# Side-chain changes at the interface between a minibinder and ribonuclease VapC

The binder covered a mostly helical surface of ribonuclease VapC from the TACK group, where a hydrophobic patch lay among basic side chains and the exposed backbone of a short loop. The binder itself was a minibinder of 65 residues, which met this surface with two helices and the loop between them.

Target sequence: MIVVDASALSAFLLKEPGWRTISRYIARSTSVDLVVKEAANAIWKAHMRGLVDRSAALRLLEILLSLVEKNIELEPEAAYLPDAFRLALDLRITVYDALYIAQALRREAPLLTLDEKQAEAAAKSGVDVISRDAPP

Starting binder sequence: MKKLYELTPKDLKTYEHMLEIREDMKEQVKISKESGNYGVAEFLKERKDGFGKEIKEYKKKVQNK

The predicted pose of the binder on its target:
Amino acid sequence: MIVVDASALSAFLLKEPGWRTISRYIARSTSVDLVVKEAANAIWKAHMRGLVDRSAALRLLEILLSLVEKNIELEPEAAYLPDAFRLALDLRITVYDALYIAQALRREAPLLTLDEKQAEAAAKSGVDVISRDAPP
Amino acid sequence: MKKLYELTPKDLKTYEHMLEIREDMKEQVKISKESGNYGVAEFLKERKDGFGKEIKEYKKKVQNK
Repeated sequence: MIVVDASALSAFLLKEPGWRTISRYIARSTSVDLVVKEAANAIWKAHMRGLVDRSAALRLLEILLSLVEKNIELEPEAAYLPDAFRLALDLRITVYDALYIAQALRREAPLLTLDEKQAEAAAKSGVDVISRDAPP
Repeated sequence: MKKLYELTPKDLKTYEHMLEIREDMKEQVKISKESGNYGVAEFLKERKDGFGKEIKEYKKKVQNK
């Protein structure tokens, strides 16, 4: 079981650099429920930037919702908030980012992230990080 | 055209890593099908097949160095 954060899920959906690494793990993973809003917003931003048209954005939303229904096990962020807040203070990261690290710590699971600052914070906390494969 | 055993260790390792990634993608398709998530399974299969084409392009590239 692997924890996916918003950077990983968004890159997978939008085929951003690193998406192939995410494809190795995505169908059996976990996250906090905040990830759904963050990924949906990333799809919306991609549309506003002209990277995906309206119909593609709606199809990606359908894939996102299907992933979190059957493949990505969501946990309530509230269950992790006290630990995440302490991590955010200690690591000088946002509470949003710290939620994924707190989940990875409690689950004793690796964190899949493409955000370098997130990866660094997770590693400092003793979380195994899976990040972007070297490109060919 | 070079044989695979004639590639540099770096090029061969890269090629083999791409094959591993594709095998992992195949497993993710299987997991989605077993979960009854056929839309995601098709989405993942299309992504896997596209990567399969990239692997063939990379193999050809390094064999022709």

All structures and effects on binding described here were computed by a predictive model, and none was measured in a laboratory. Each trial made one change to the baseline, meaning the best design up to that point, and was judged against it.

## The connecting loop and its flanking helices

The first trial made the change S32→H in the binder's first helix, where the serine only grazed target A27 and N71. With this change, the binder was predicted to hold the target far less firmly. The variant could not be placed reliably on the target, so its contacts were unknown. The imidazole ring may have been too large for the space beside the target.

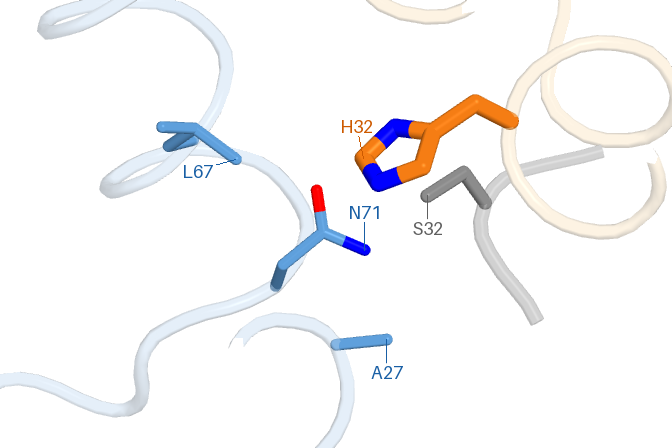
Binder S32→H near target A27, L67 and N71, with the old side chain in gray, the new one in orange and target residues in blue. Only one of the repeated predictions is pictured each time, with dashes for its possible hydrogen bonds; a bond that most other predictions lack is treated as absent in the text.

In the second helix, F43→T replaced a ring that rested against target F12, L60 and I63. The modelled complex was less tight than that of the baseline. No dependable binding geometry emerged, but a short, partly polar threonine probably could not cover the hydrophobic patch as phenylalanine had.

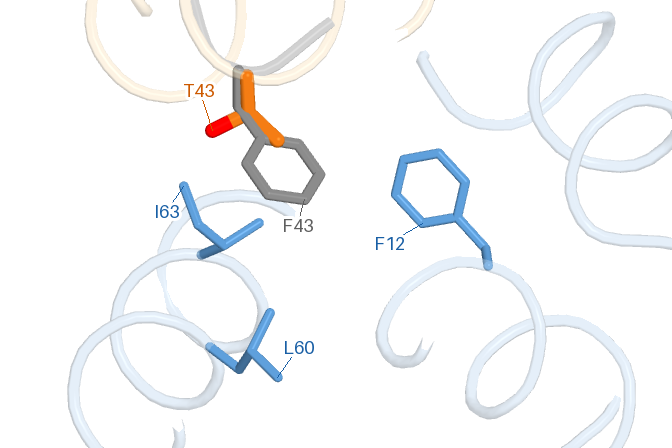
Binder F43→T, superimposed on the baseline pose, with target F12, L60 and I63.

N37→L altered the binder's loop, where the asparagine lay against target S66 and K70 and formed hydrogen bonds to the S66 backbone and to N71. The computed hold on the target loosened greatly, and the variant's position was uncertain. Leucine resembles asparagine in size but has no hydrogen-bonding groups in its side chain, which suggested that the amide mattered here.

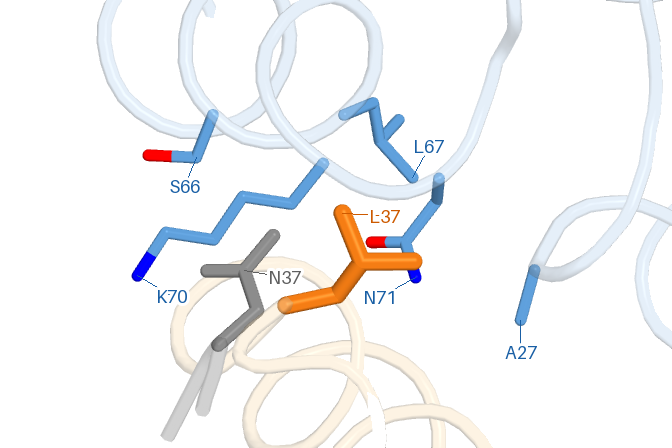
Binder N37→L, overlaid on the baseline pose, with target S66, L67, K70 and N71.

R47→M changed a second-helix arginine that hydrogen-bonded to the backbone of target F12 and L13 and lay against W19 and the similarly charged K15. Predicted binding of this variant was weaker than that of the baseline. Its contacts could not be established, although losing the backbone hydrogen bonds plausibly cost more than was gained by removing a positive charge beside the target lysine.

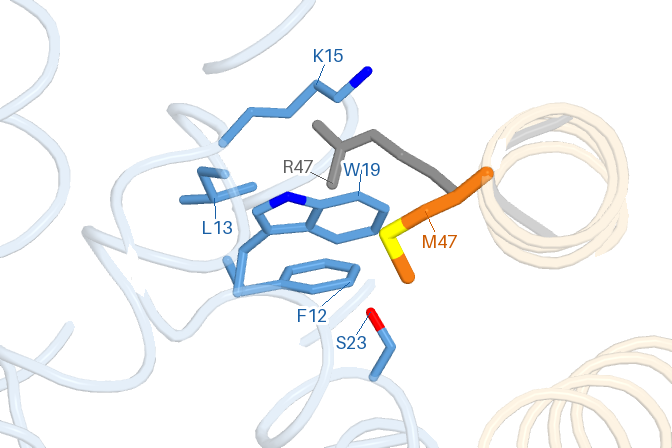
Binder R47→M, placed on the baseline pose, with target F12, L13, K15 and W19.

I21→L exchanged a first-helix isoleucine, which leaned on target R24, for its isomer. The prediction counted this as a loss for binding and gave no trustworthy arrangement of the complex. Since both residues are hydrophobic, the difference may have lain in how their branching fitted against the arginine.

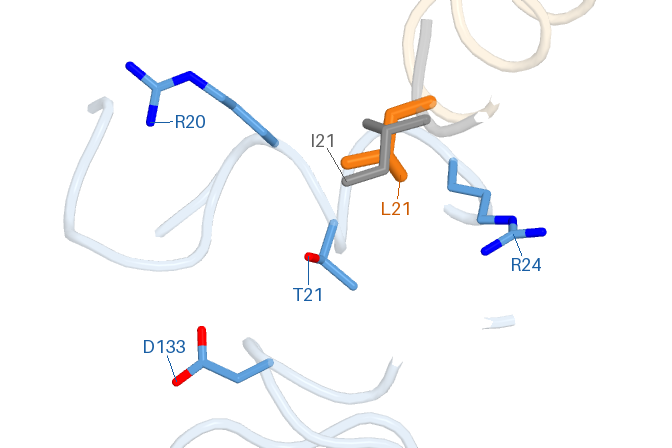
Binder I21→L with target R20, T21, R24 and D133.

S32→T returned to the binder serine that lightly touched target A27 and N71. For this change, the prediction was tighter binding, and the variant became the baseline. Threonine touched the same residues just as lightly, but binder S35 gained a hydrogen bond to target N71. The added methyl group may have settled this end of the helix against the target, in a space too small for histidine.

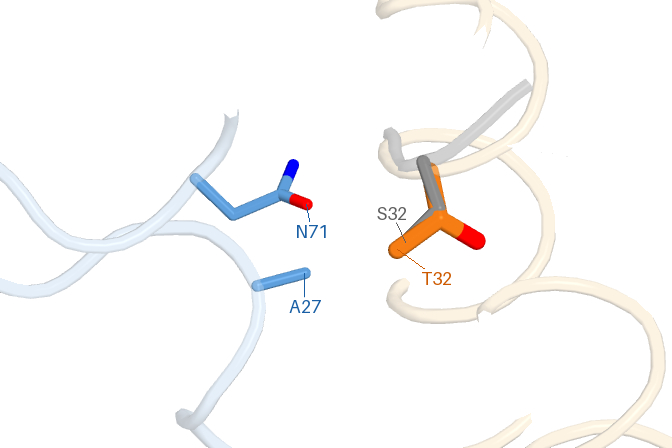
Binder S32→T with target A27 and N71.

## The hydrophobic patch and the wider binding face

F43→R put a charged side chain in place of the binder ring that covered target F12, L60 and I63. In the model, the binder held the target far less firmly than the baseline, which now carried T32. The arginine retained contact only with target I63, and binder H17 no longer packed against target D133. Together with the threonine result, this suggested that the patch needed a large nonpolar partner.

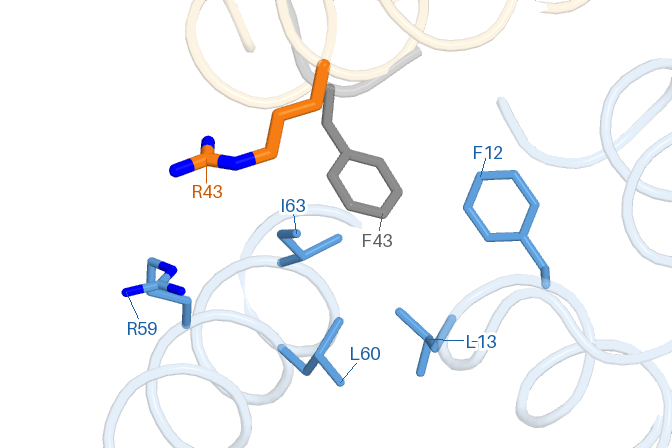
Binder F43→R with target F12, L13, R59, L60 and I63.

K10→R kept the positive charge at a site early in the binder's first helix that had no lasting contact with the target. The resulting complex was predicted to be less tight than that of the baseline. Arginine made no lasting contact either, so the contacts did not explain the result.

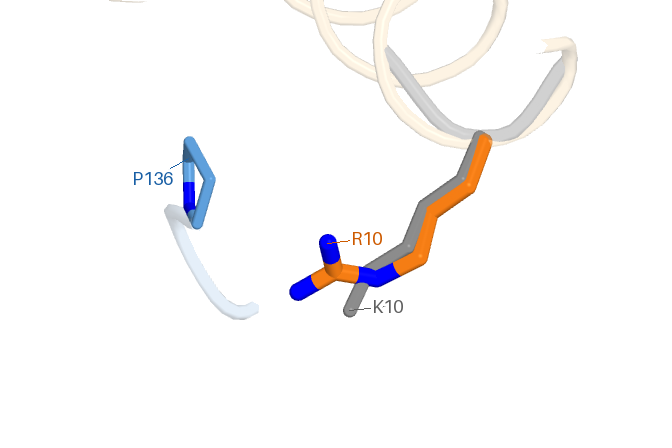
Binder K10→R with target P136.

N37→F introduced an aromatic ring at the loop asparagine, which in this baseline touched target K70 and hydrogen-bonded to N71 and the S66 backbone. The predicted hold loosened sharply, and no reliable placement was found. As with leucine, a hydrophobic side chain apparently could not substitute for the amide's hydrogen bonds.

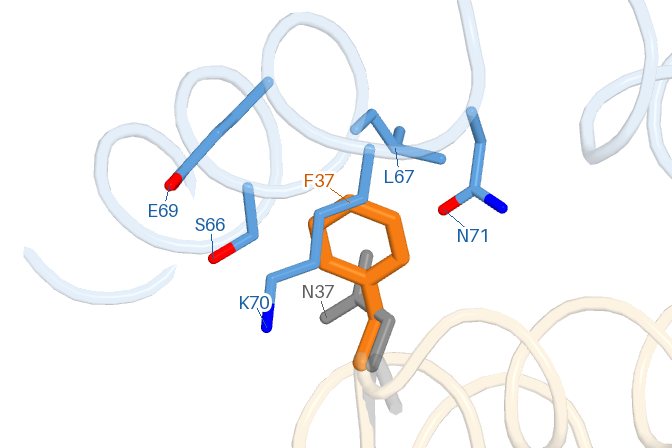
Binder N37→F, superimposed on the baseline pose, with target S66, L67, E69, K70 and N71.

R47→L removed the binder arginine that reached the backbone of target F12 and L13 while lying along K15 and W19. Computed binding was weaker than that of the baseline. Leucine packed against target F12, K15 and W19, but the hydrogen bonds were gone and the binder shifted. Binder H17, M25 and I31 lost their packing against target D133, W19 and R28, respectively. The arginine's bonds therefore seemed to help align the whole binder.

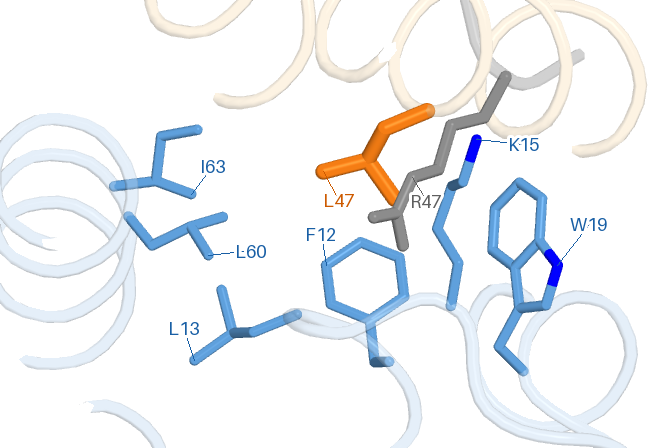
Binder R47→L with target F12, L13, K15 and W19.

## Salt bridges and hydrogen bonds along the helices

D24→K reversed the charge of a first-helix aspartate that rested against target R24 and formed a salt bridge with it. This ranked as a large loss for predicted binding. Lysine still touched the arginine, but the salt bridge disappeared, and binder H17 lost both its hydrogen bond and its packing with target D133. Replacing attraction with repulsion probably disturbed this stretch of the helix.

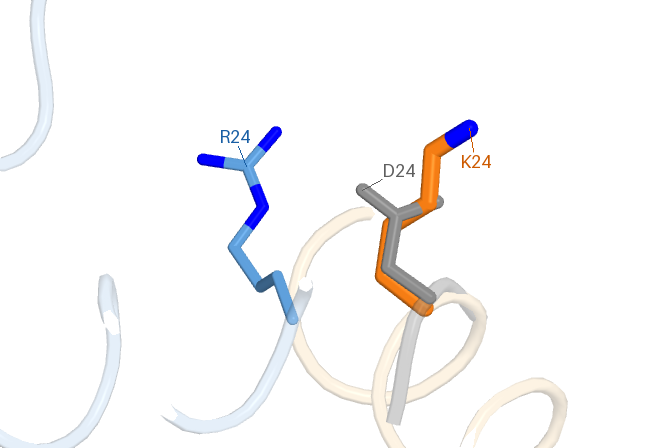
Binder D24→K with target R24.

S35→Q lengthened the residue at the end of the binder's first helix, where serine hydrogen-bonded to target N71. Here the prediction was looser binding. Glutamine also bonded to N71, so the contacts offered no clear cause, although a longer, more flexible side chain may have been costlier to fix in place.

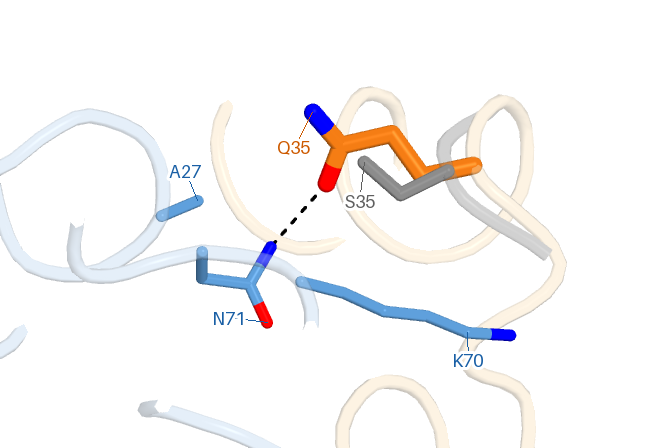
Binder S35→Q with target A27, K70 and N71.

Q28→E changed a first-helix glutamine that hydrogen-bonded to the backbone of target R24, I26 and A27 and nestled against R24, Y25 and A27. With glutamate, the binder was expected to hold the target far less firmly, and its position could not be resolved. Glutamate has nearly the same shape but lacks the amide's hydrogen-bond donor. It would probably have presented a negative charge to backbone carbonyl oxygens, an unfavorable pairing even on a basic surface.

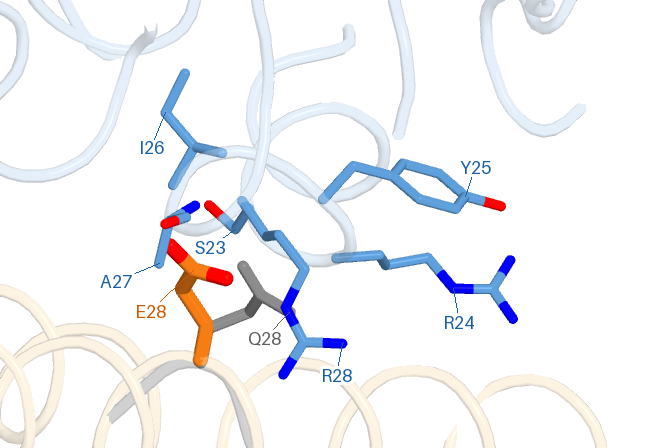
Binder Q28→E, overlaid on the baseline pose, with target S23 through R28.

Q28→I replaced the same backbone-bonding glutamine with a hydrophobic residue. The computed complex was less tight than that of the baseline. Isoleucine kept contact with target R24 and A27 but lost Y25 and the hydrogen bonds, while binder H17 ceased to pack against target D133. The penalty was smaller than for glutamate, perhaps because isoleucine preserved some packing without burying a charge.

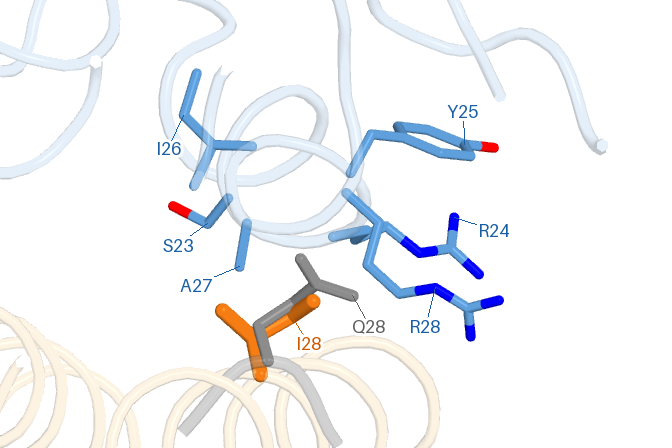
Binder Q28→I with target S23 through R28.

R47→E reversed the charge of the binder arginine that lay beside target K15 and W19 and bonded to the F12 and L13 backbone. The modelled hold on the target loosened. Glutamate formed a salt bridge with target K15 and still touched W19, and binder F43 gained contact with K15. However, the backbone bonds were lost, binder H17 disengaged from target D133, and binder M25 lost contact with target W19. As with methionine and leucine, the likely cause was the missing hydrogen-bond donor, for which a complementary charge did not compensate.

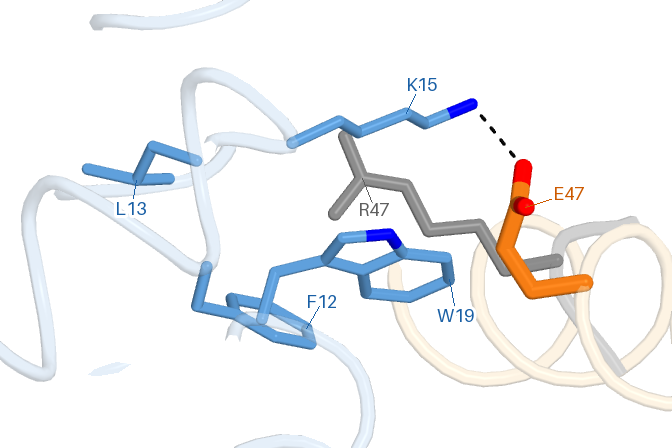
Binder R47→E with target F12, L13, K15 and W19.

## The margins of the interface

K13→A shortened a lysine in the binder's first helix that made no persistent contact with the target. The prediction counted this as a gain for binding, and A13 joined T32 in the baseline. Alanine likewise made no persistent contact, leaving the gain unexplained by the interface. Its strong helical preference may have steadied the binder itself.

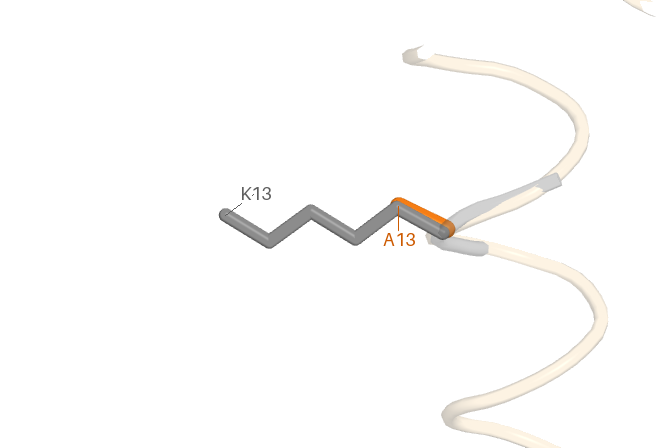
Binder K13→A, with no target residue near enough to be drawn.

G39→L added a side chain near the start of the binder's second helix, where glycine only brushed target I63. This also ranked as a gain for predicted binding, and the change was kept. Leucine packed against target E62 and I63. Binder N37 gained a further hydrogen bond to target S66, while binder V40 gave up its contact with I63. Leucine probably extended the coverage of the hydrophobic patch, and it may also have stiffened the helix.

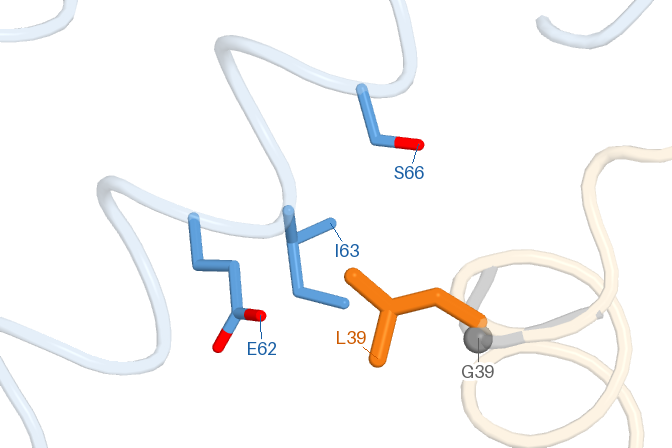
Binder G39→L with target E62, I63 and S66.

## The interface as a whole

The best design carried K13→A + S32→T + G39→L. Its predicted binding was far stronger than that of the starting design, and its interface was modelled with confidence.

Final binder sequence: MKKLYELTPKDLATYEHMLEIREDMKEQVKITKESGNYLVAEFLKERKDGFGKEIKEYKKKVQNK

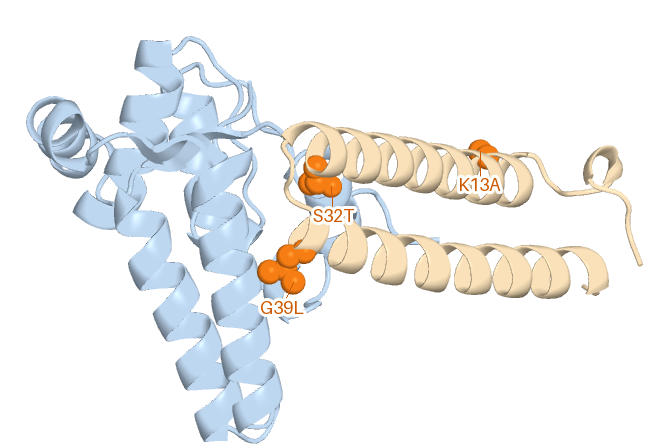
The whole final complex, with the target in pale blue, the binder in pale orange and the side chains that differ from the start as orange spheres.

The predictions favored a binder whose side chains hydrogen-bonded to the target's backbone: glutamine at position 28 for target R24, I26 and A27, asparagine at 37 for target S66, and arginine at 47 for target F12 and L13. They also favored large nonpolar residues over the hydrophobic patch, with phenylalanine at 43 against target F12, L60 and I63 and leucine at 39 at its edge. Target R24 was best served by aspartate at binder position 24 and isoleucine at 21. Binder E20 and E54 formed salt bridges with target R24 and R20, respectively, although neither position was varied.

Around these contacts, the preferred residues were small, with threonine at 32, serine at 35 and, away from direct contact, alanine at 13. Lysine was preferred to arginine at 10 for no evident reason. The predictions argued against bulkier side chains at 32 and 35, a positive charge at 24, a small polar or charged residue at 43, and hydrophobic replacements at 28, 37 and 47. They also argued against glutamate at 28 or 47, where the target's backbone appeared to need a hydrogen-bond donor despite the positive charges nearby.